Interviewer: What is the target, and where does the binder sit?

Designer: It is RNase H from Desulfobulbaceae, an enzyme that cuts the RNA of RNA–DNA hybrids. A helical minibinder of 66 residues lies across a site combining an acidic cluster, several asparagines and a lysine-bearing loop. All structures and binding outcomes here are computed predictions, not measurements.

Interviewer: The target sequence is: MAIRDALLRIADGSAPAAPKKSSAPSLPFSRPEGTSVAPAPRPGEECLLYTDGASRGNPGEAGAGVVLLDGDRRQVASRAIYLGQCTNNVAEYRALLAGLELALQNGCERLAIFLDSELIVRQISGQYKVKNAHLQPLYIQAKGLLQRLRGWRIKHVPRAENSEADQLANRGIDEKKMGATNPAGQACTS

The starting binder, our first parent sequence, is: DELTEEEKEDRRYEMLELTYSGLQQYEKSNRIDPAEYATFRRYVEENDDPDMKRRLRRLQRLVRRQ

In silico complex, binder last:
Amino acid sequence: MAIRDALLRIADGSAPAAPKKSSAPSLPFSRPEGTSVAPAPRPGEECLLYTDGASRGNPGEAGAGVVLLDGDRRQVASRAIYLGQCTNNVAEYRALLAGLELALQNGCERLAIFLDSELIVRQISGQYKVKNAHLQPLYIQAKGLLQRLRGWRIKHVPRAENSEADQLANRGIDEKKMGATNPAGQACTS
Amino acid sequence: DELTEEEKEDRRYEMLELTYSGLQQYEKSNRIDPAEYATFRRYVEENDDPDMKRRLRRLQRLVRRQ
């Protein structure tokens, strides 16, 4: 009773930290976002996918950042996405889903996947069972998308090694606050 | 009734999900409430989980630097 309830309150109730200044430096973009005109991946090429889900609160306003690179580490595509209100684990899964969809849309057949969520890495790799009812459908969707690849591997990376995806996730939230047009109404519900 | 071995294992994975969520939030905020830290420590000590012990040590260093 007591410890599970306390952990649930900590995971939920620690979320509304006062907004902190988080000014990442602006990075110049040499290519338009979203659409890539790069050549299709070569046969057997392993593309690289970096994803990050951010939430401001747990649950809180959330965003997803995804970066897709080819085997020479050249950027094929990226996305900054507003997710609505969701927990940090839901945001991480939705970022993974968005990244997998982006990779498939760009013709990637083999994928190395990097994210800063050891939980998700261990769940996807089969080391941990998925018991949270809000994560189970996302896990099932992710496994379904992964089955469409000819090969994949997933690995945890520290936050410092995932900085561009992290910046895009925060940009997805920040652009919603500045009045950027996003499709409204799709919240990550509990 | 006492939990079956399967129910105990399911509860373990549920608690792992919650613990990872809390640890990630505190690592990103770079601060932690000592009462919440004590809750994580109790969970780790009750479950004898090597991965959680490693994370607790990392979090303990953060608490000491505050």

What is the expected affinity change in the first step, Y13S+E36L+D51Q?

Designer: None to speak of, so the parent stays. Binder Ser13 keeps tyrosine's contact with target Lys131 but loses Tyr128 and Lys129. Binder Leu36 leaves target Ile10, and Gln51 gives up bonds to target Arg122 and Tyr128. The binder shifts and finds other contacts, which may compensate.

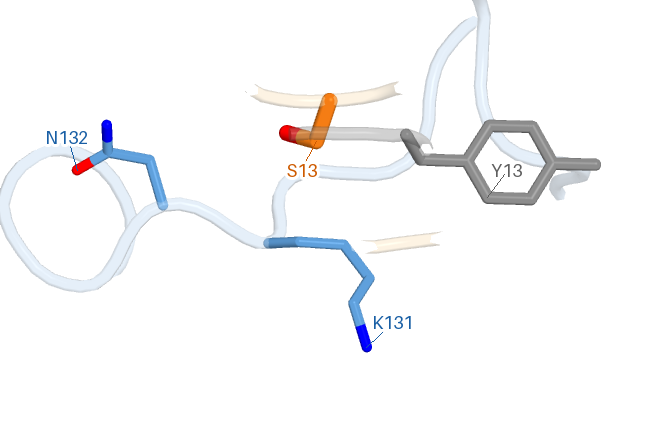
Y13S near target Lys131 and Asn132, with the old binder overlaid on the new pose, the old side chain gray, the new orange and the target blue. In every panel, a dashed line is a polar contact in that particular model; some don't hold up in repeat predictions, and the text doesn't count them.

Interviewer: Is Q25M+S29G+R31K a gain-of-affinity change?

Designer: Yes, predicted affinity improves, and this becomes the parent sequence. Binder Gln25 rested against target Asn58; in a shifted pose, Met25 also covers Gly57 and Asn88. Its flexible, nonpolar chain may fit better, though the loop mutations could contribute without touching the target.

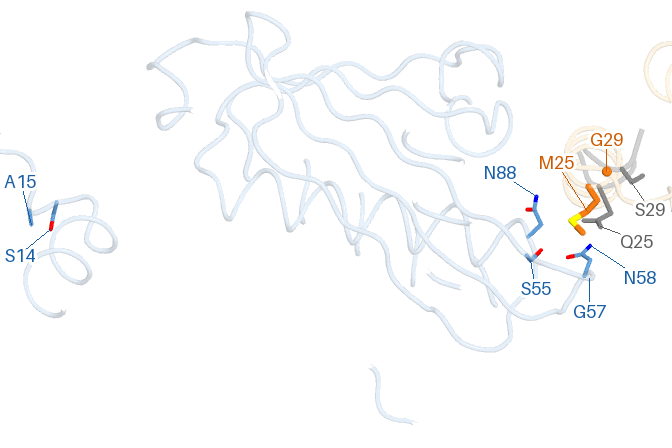
Q25M+S29G with target Gly57, Asn58 and Asn88.

Interviewer: Does G22M+E27Y+T39E push affinity up or down?

Designer: Neither, the predictions suggest, so the parent stays. Binder Tyr27 removes a negative charge near target Asp116, and its backbone bonds to target Arg159, without evident net benefit. Binder positions 22 and 39 make no lasting contact either way.

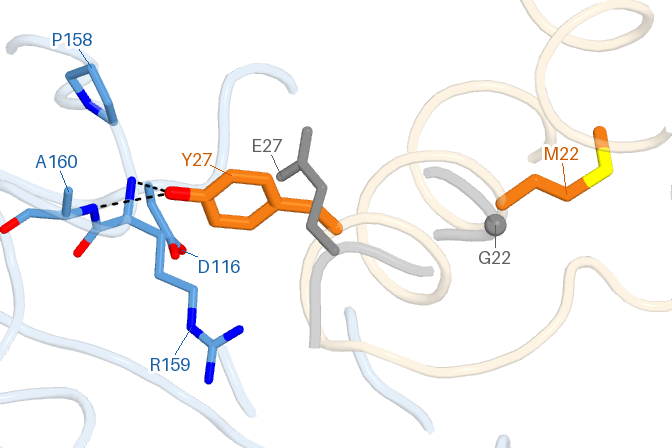
E27Y+G22M with target Asp116 and Arg159.

Interviewer: Would E6D+L16A+E27L be preferred over the parent?

Designer: No, the parent is predicted to bind far better, and the variant has no reliable placement. Binder Leu16 lay against target Tyr128, so alanine may leave a gap. Binder Glu6 had no stable contact and Glu27 sat near target Asp116, but their mutations cannot be cleared.

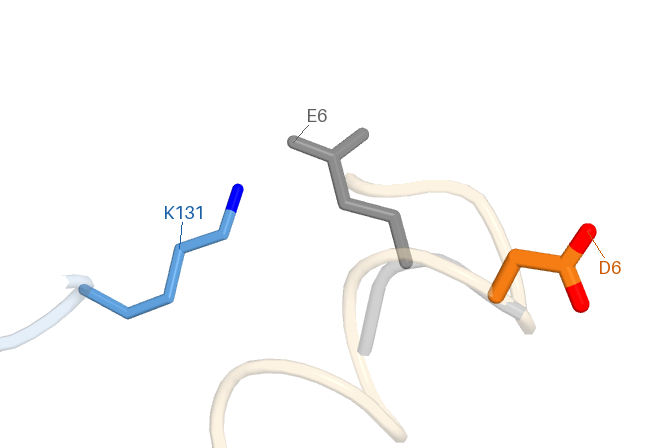
E6D near target Lys131, overlaid on the parent's pose.

Interviewer: What affinity change is expected for D10E+E17N+Y20M?

Designer: A large decrease, with no dependable pose. Binder Asp10 paired with target Lys131, Glu17 hydrogen-bonded to target Asn132, and Tyr20 lay against target Glu118, Leu119 and Tyr128. Shortening position 17 while removing the ring at 20 plausibly undermines the interface's center.

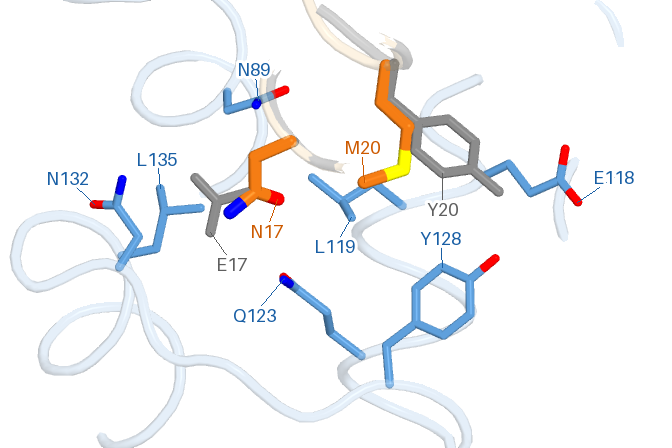
Y20M+E17N overlaid on the parent's pose, with target Leu119, Tyr128 and Asn132.

Interviewer: Does Y13T+E17L gain affinity?

Designer: No, predicted affinity falls sharply, and the pose becomes uncertain. Leucine cannot reproduce binder Glu17's side-chain bond to target Asn132, while threonine offers less surface than binder Tyr13 laid against target Tyr128, Lys129 and Lys131. Since serine was tolerated at 13, I suspect E17L more.

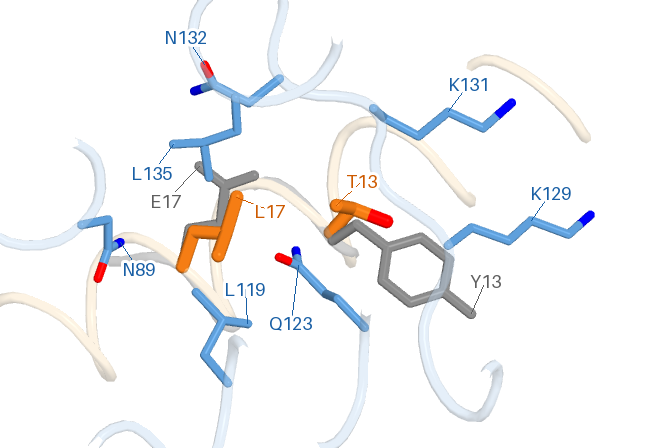
E17L+Y13T overlaid on the parent's pose, with target Lys129, Lys131 and Asn132.

Interviewer: Which way does L16W+Y20N+S21N move affinity?

Designer: Far down, by prediction, with no convincing pose. Binder Leu16 and Tyr20 both touched target Tyr128, and binder Ser21 bonded to target Asn58. Added bulk at 16 and 21 could crowd the site, while asparagine at 20 could leave it underfilled.

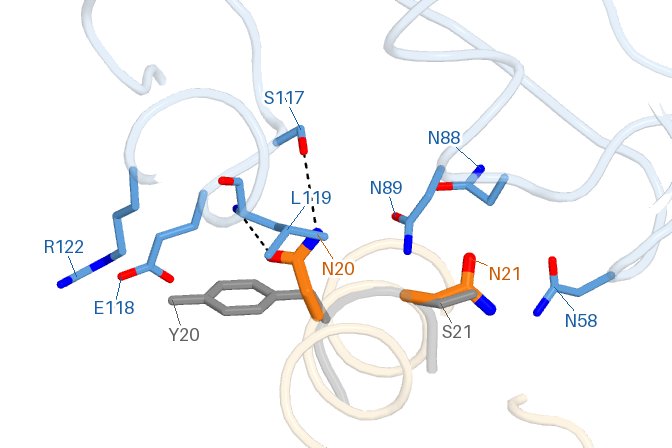
Y20N+S21N with target Asn58, Asn88, Glu118 and Leu119.

Interviewer: Would Q24N+A35E engage the target better than the parent?

Designer: Yes, it is predicted to bind better, and both mutations carry forward. Binder Gln24 bonded to target Glu92 and the Asp116 backbone. Asn24 keeps the backbone bond and trades Glu92 for the Asn88 and Asp116 side chains, while binder Lys28 gains a salt bridge to Asp116. Binder position 35 stays out of contact, so the shorter amide is the likelier cause.

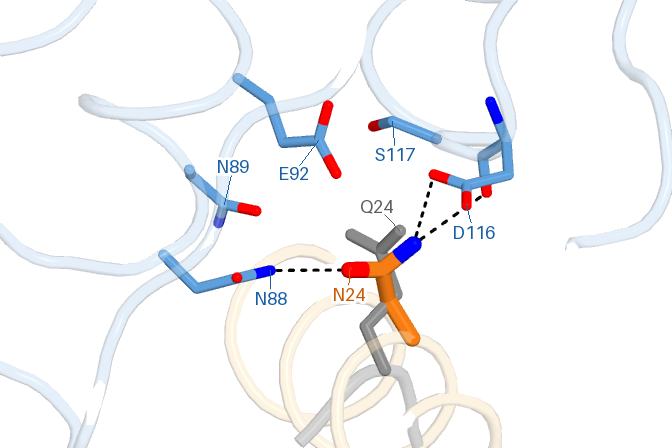
Q24N with target Asn88, Glu92 and Asp116.

Interviewer: What should happen to affinity with E17D+S21N+N24E?

Designer: A large predicted decrease, leaving no trustworthy pose. Binder Asp17 may fall short of target Asn132, and Asn21 may not fit where serine met target Asn58. Binder Glu24 would also bring negative charge toward target Glu92 and Asp116.

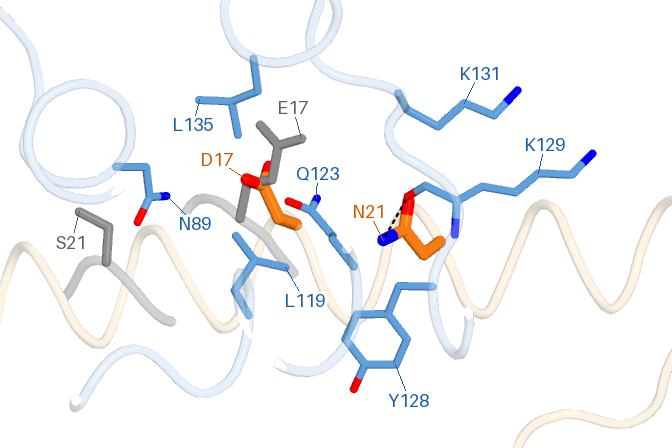
E17D+S21N with target Asn89, Leu119 and Gln123.

Interviewer: Is Y20F+E27K+E36K a gain-of-affinity combination?

Designer: No, modelled affinity drops steeply, and no clear pose emerges. Phenylalanine lacks the hydroxyl through which binder Tyr20 could bond to target Arg122 and Tyr128. Binder Glu27 and Glu36 only grazed target Arg159 and Asn58, respectively, but reversing their charges may matter too.

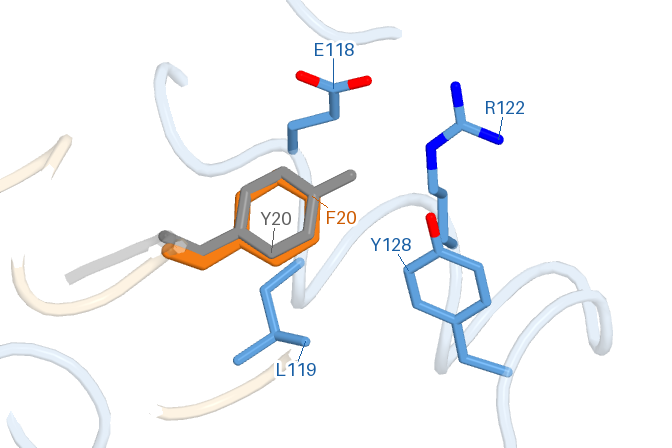
Y20F with target Glu118, Leu119, Arg122 and Tyr128.

Interviewer: Does E17W+S21R+M25T send affinity up or down?

Designer: Far down in the prediction, with the placement unresolved. Tryptophan and arginine are probably too bulky where binder Glu17 and Ser21 bonded to target Asn132 and Asn58. Threonine also lacks binder Met25's reach across target Gly57, Asn58 and Asn88.

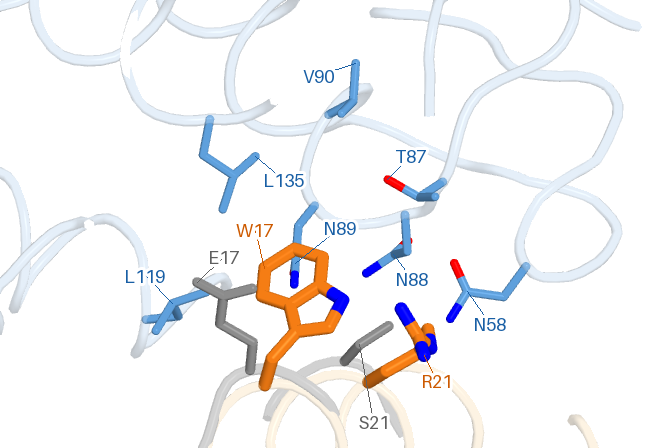
E17W+S21R overlaid on the parent's pose, with target Asn58, Asn89 and Leu119.

Interviewer: Would N24Q+G29S+K31R be preferred to the parent sequence?

Designer: No, the parent is expected to bind far better. Binder Gln24 returns to target Glu92, giving up asparagine's bonds to the Asn88 and Asp116 side chains. That again points to asparagine, although the restored binder loop residues, still out of contact, may act indirectly.

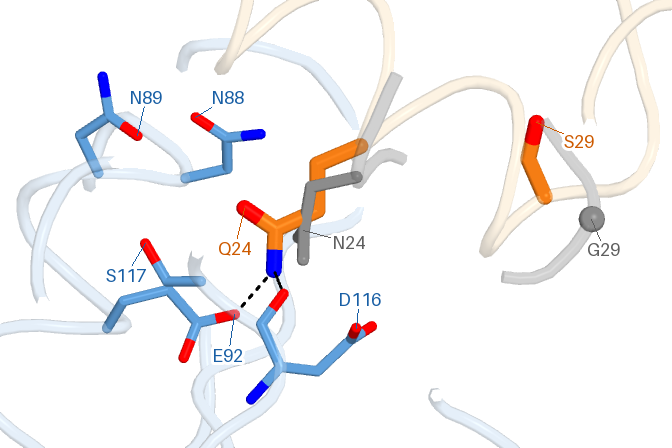
N24Q+G29S with target Asn88, Glu92 and Asp116.

Interviewer: What is the expected affinity change for R12Y+T19Y+R61A?

Designer: An increase, making this the parent sequence. None of these positions holds a target contact before or after, so direct contacts do not explain it. Elsewhere, binder Glu17 gains bonds to target Gln123 and the Asn132 backbone, while binder Tyr20 and Asn24 lose theirs to target Arg122 and Asn88, respectively.

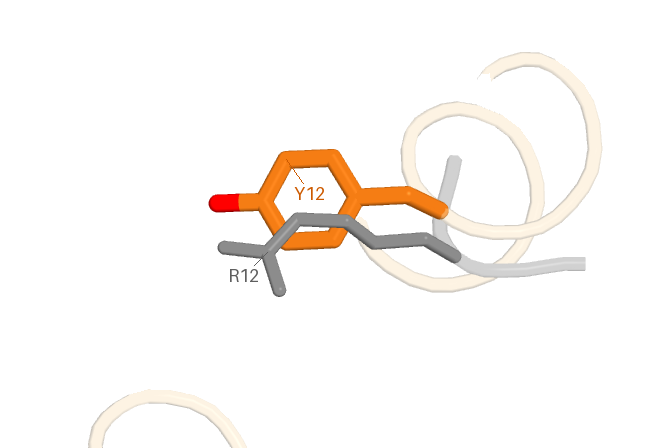
R12Y, with no target residue near enough to draw.

Interviewer: Does Y13E+L16M+S21T improve affinity?

Designer: No, it reduces predicted affinity. Binder Glu13 gains a bond to the target Lys129 backbone but loses tyrosine's contact with Lys131. Binder Met16 meets target Tyr128 as leucine did, and Thr21 swaps serine's bonds to target Asn58 and Asn88 for Asn89. Either exchange could be costly.

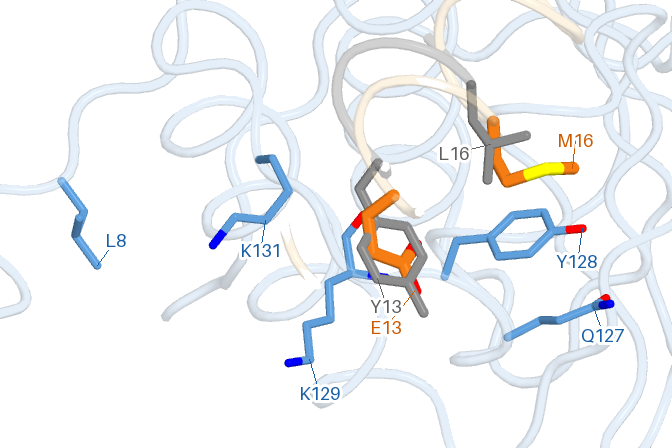
Y13E+L16M with target Tyr128, Lys129 and Lys131.

Interviewer: Would you say E9Q+Y13I+K28N raises or lowers affinity?

Designer: It lowers predicted affinity greatly, with no settled pose. Binder Lys28 formed salt bridges with target Asp52, Glu92 and Asp116, and binder Glu9 with target Lys129. Neutral amides cannot replace that attraction, and losing binder Tyr13's ring may add to the cost.

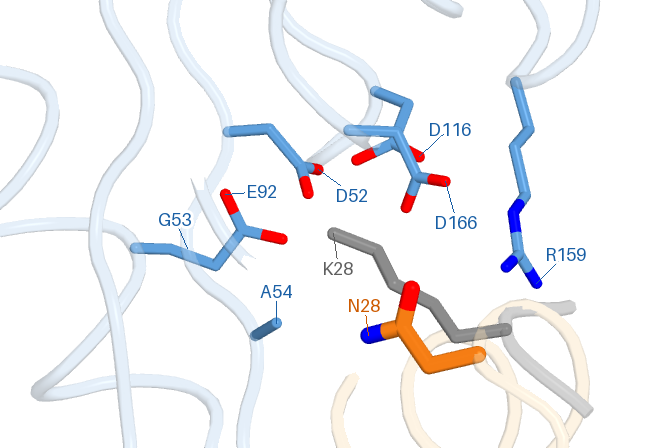
K28N with target Asp52, Glu92 and Asp116.

Interviewer: Would E14D+N24S+D33L be favored over the parent?

Designer: No, the parent is predicted to bind better. Binder Asn24 now rests on target Asn88 and bonds to Glu92, whereas serine scarcely reaches either and is probably too short. Binder positions 14 and 33 have marginal contacts at most, before and after.

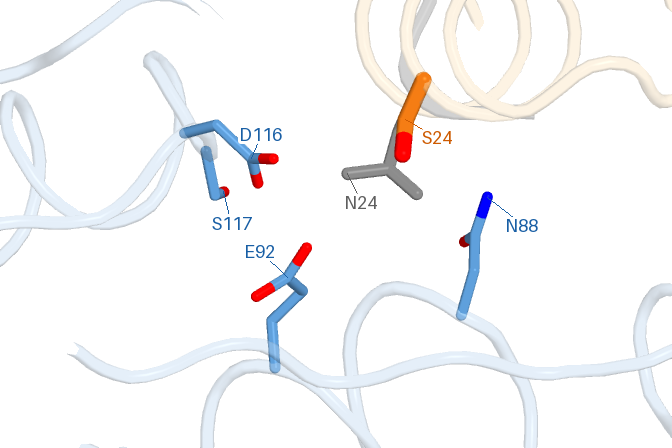
N24S with target Asn88 and Glu92.

Interviewer: What affinity change do you expect from E9Q+E36G?

Designer: A predicted decrease. Binder Gln9 still touches target Lys129, but a hydrogen bond replaces the salt bridge. Binder Gly36 loses glutamate's bond to target Asn58 and may loosen its own helix. This step cannot separate those effects.

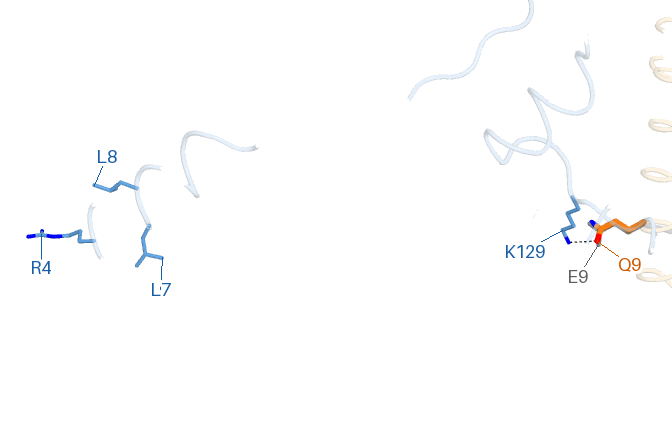
E9Q with target Lys129.

Interviewer: Which design comes out best overall?

Designer: The one carrying R12Y+T19Y+Q24N+Q25M+S29G+R31K+A35E+R61A. It is predicted to bind far better than the start, with a confidently modelled interface.

Its sequence is: DELTEEEKEDRYYEMLELYYSGLNMYEKGNKIDPEEYATFRRYVEENDDPDMKRRLRRLQALVRRQ

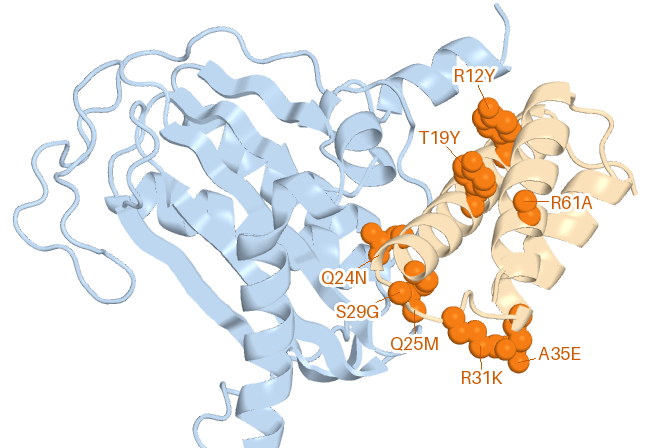
The final complex, with the target pale blue, the binder pale orange and side chains that differ from the start as orange spheres.

Interviewer: What does this target want from a binder?

Designer: The predictions favor one main helix with charges matched at both ends. Acidic binder Glu9 and Asp10 meet target Lys129 and Lys131, while basic Lys28 reaches target Asp52, Glu92 and Asp116.

Between them, the favored binder has Leu16 and Tyr20 against target Tyr128, Glu17 bonding to target Gln123 and Asn132, and a small Ser21 between target Asn58 and Asn88. A short amide seems to suit binder position 24, and a flexible nonpolar chain position 25. Binder Tyr13 adds packing, though one early variant manages without it.

The predictions disfavor combinations that replace binder Glu17 or Tyr20, enlarge Ser21, lengthen or shorten Asn24, or neutralize Glu9 or Lys28. Because the mutations come in groups, each preference for a single position remains an inference.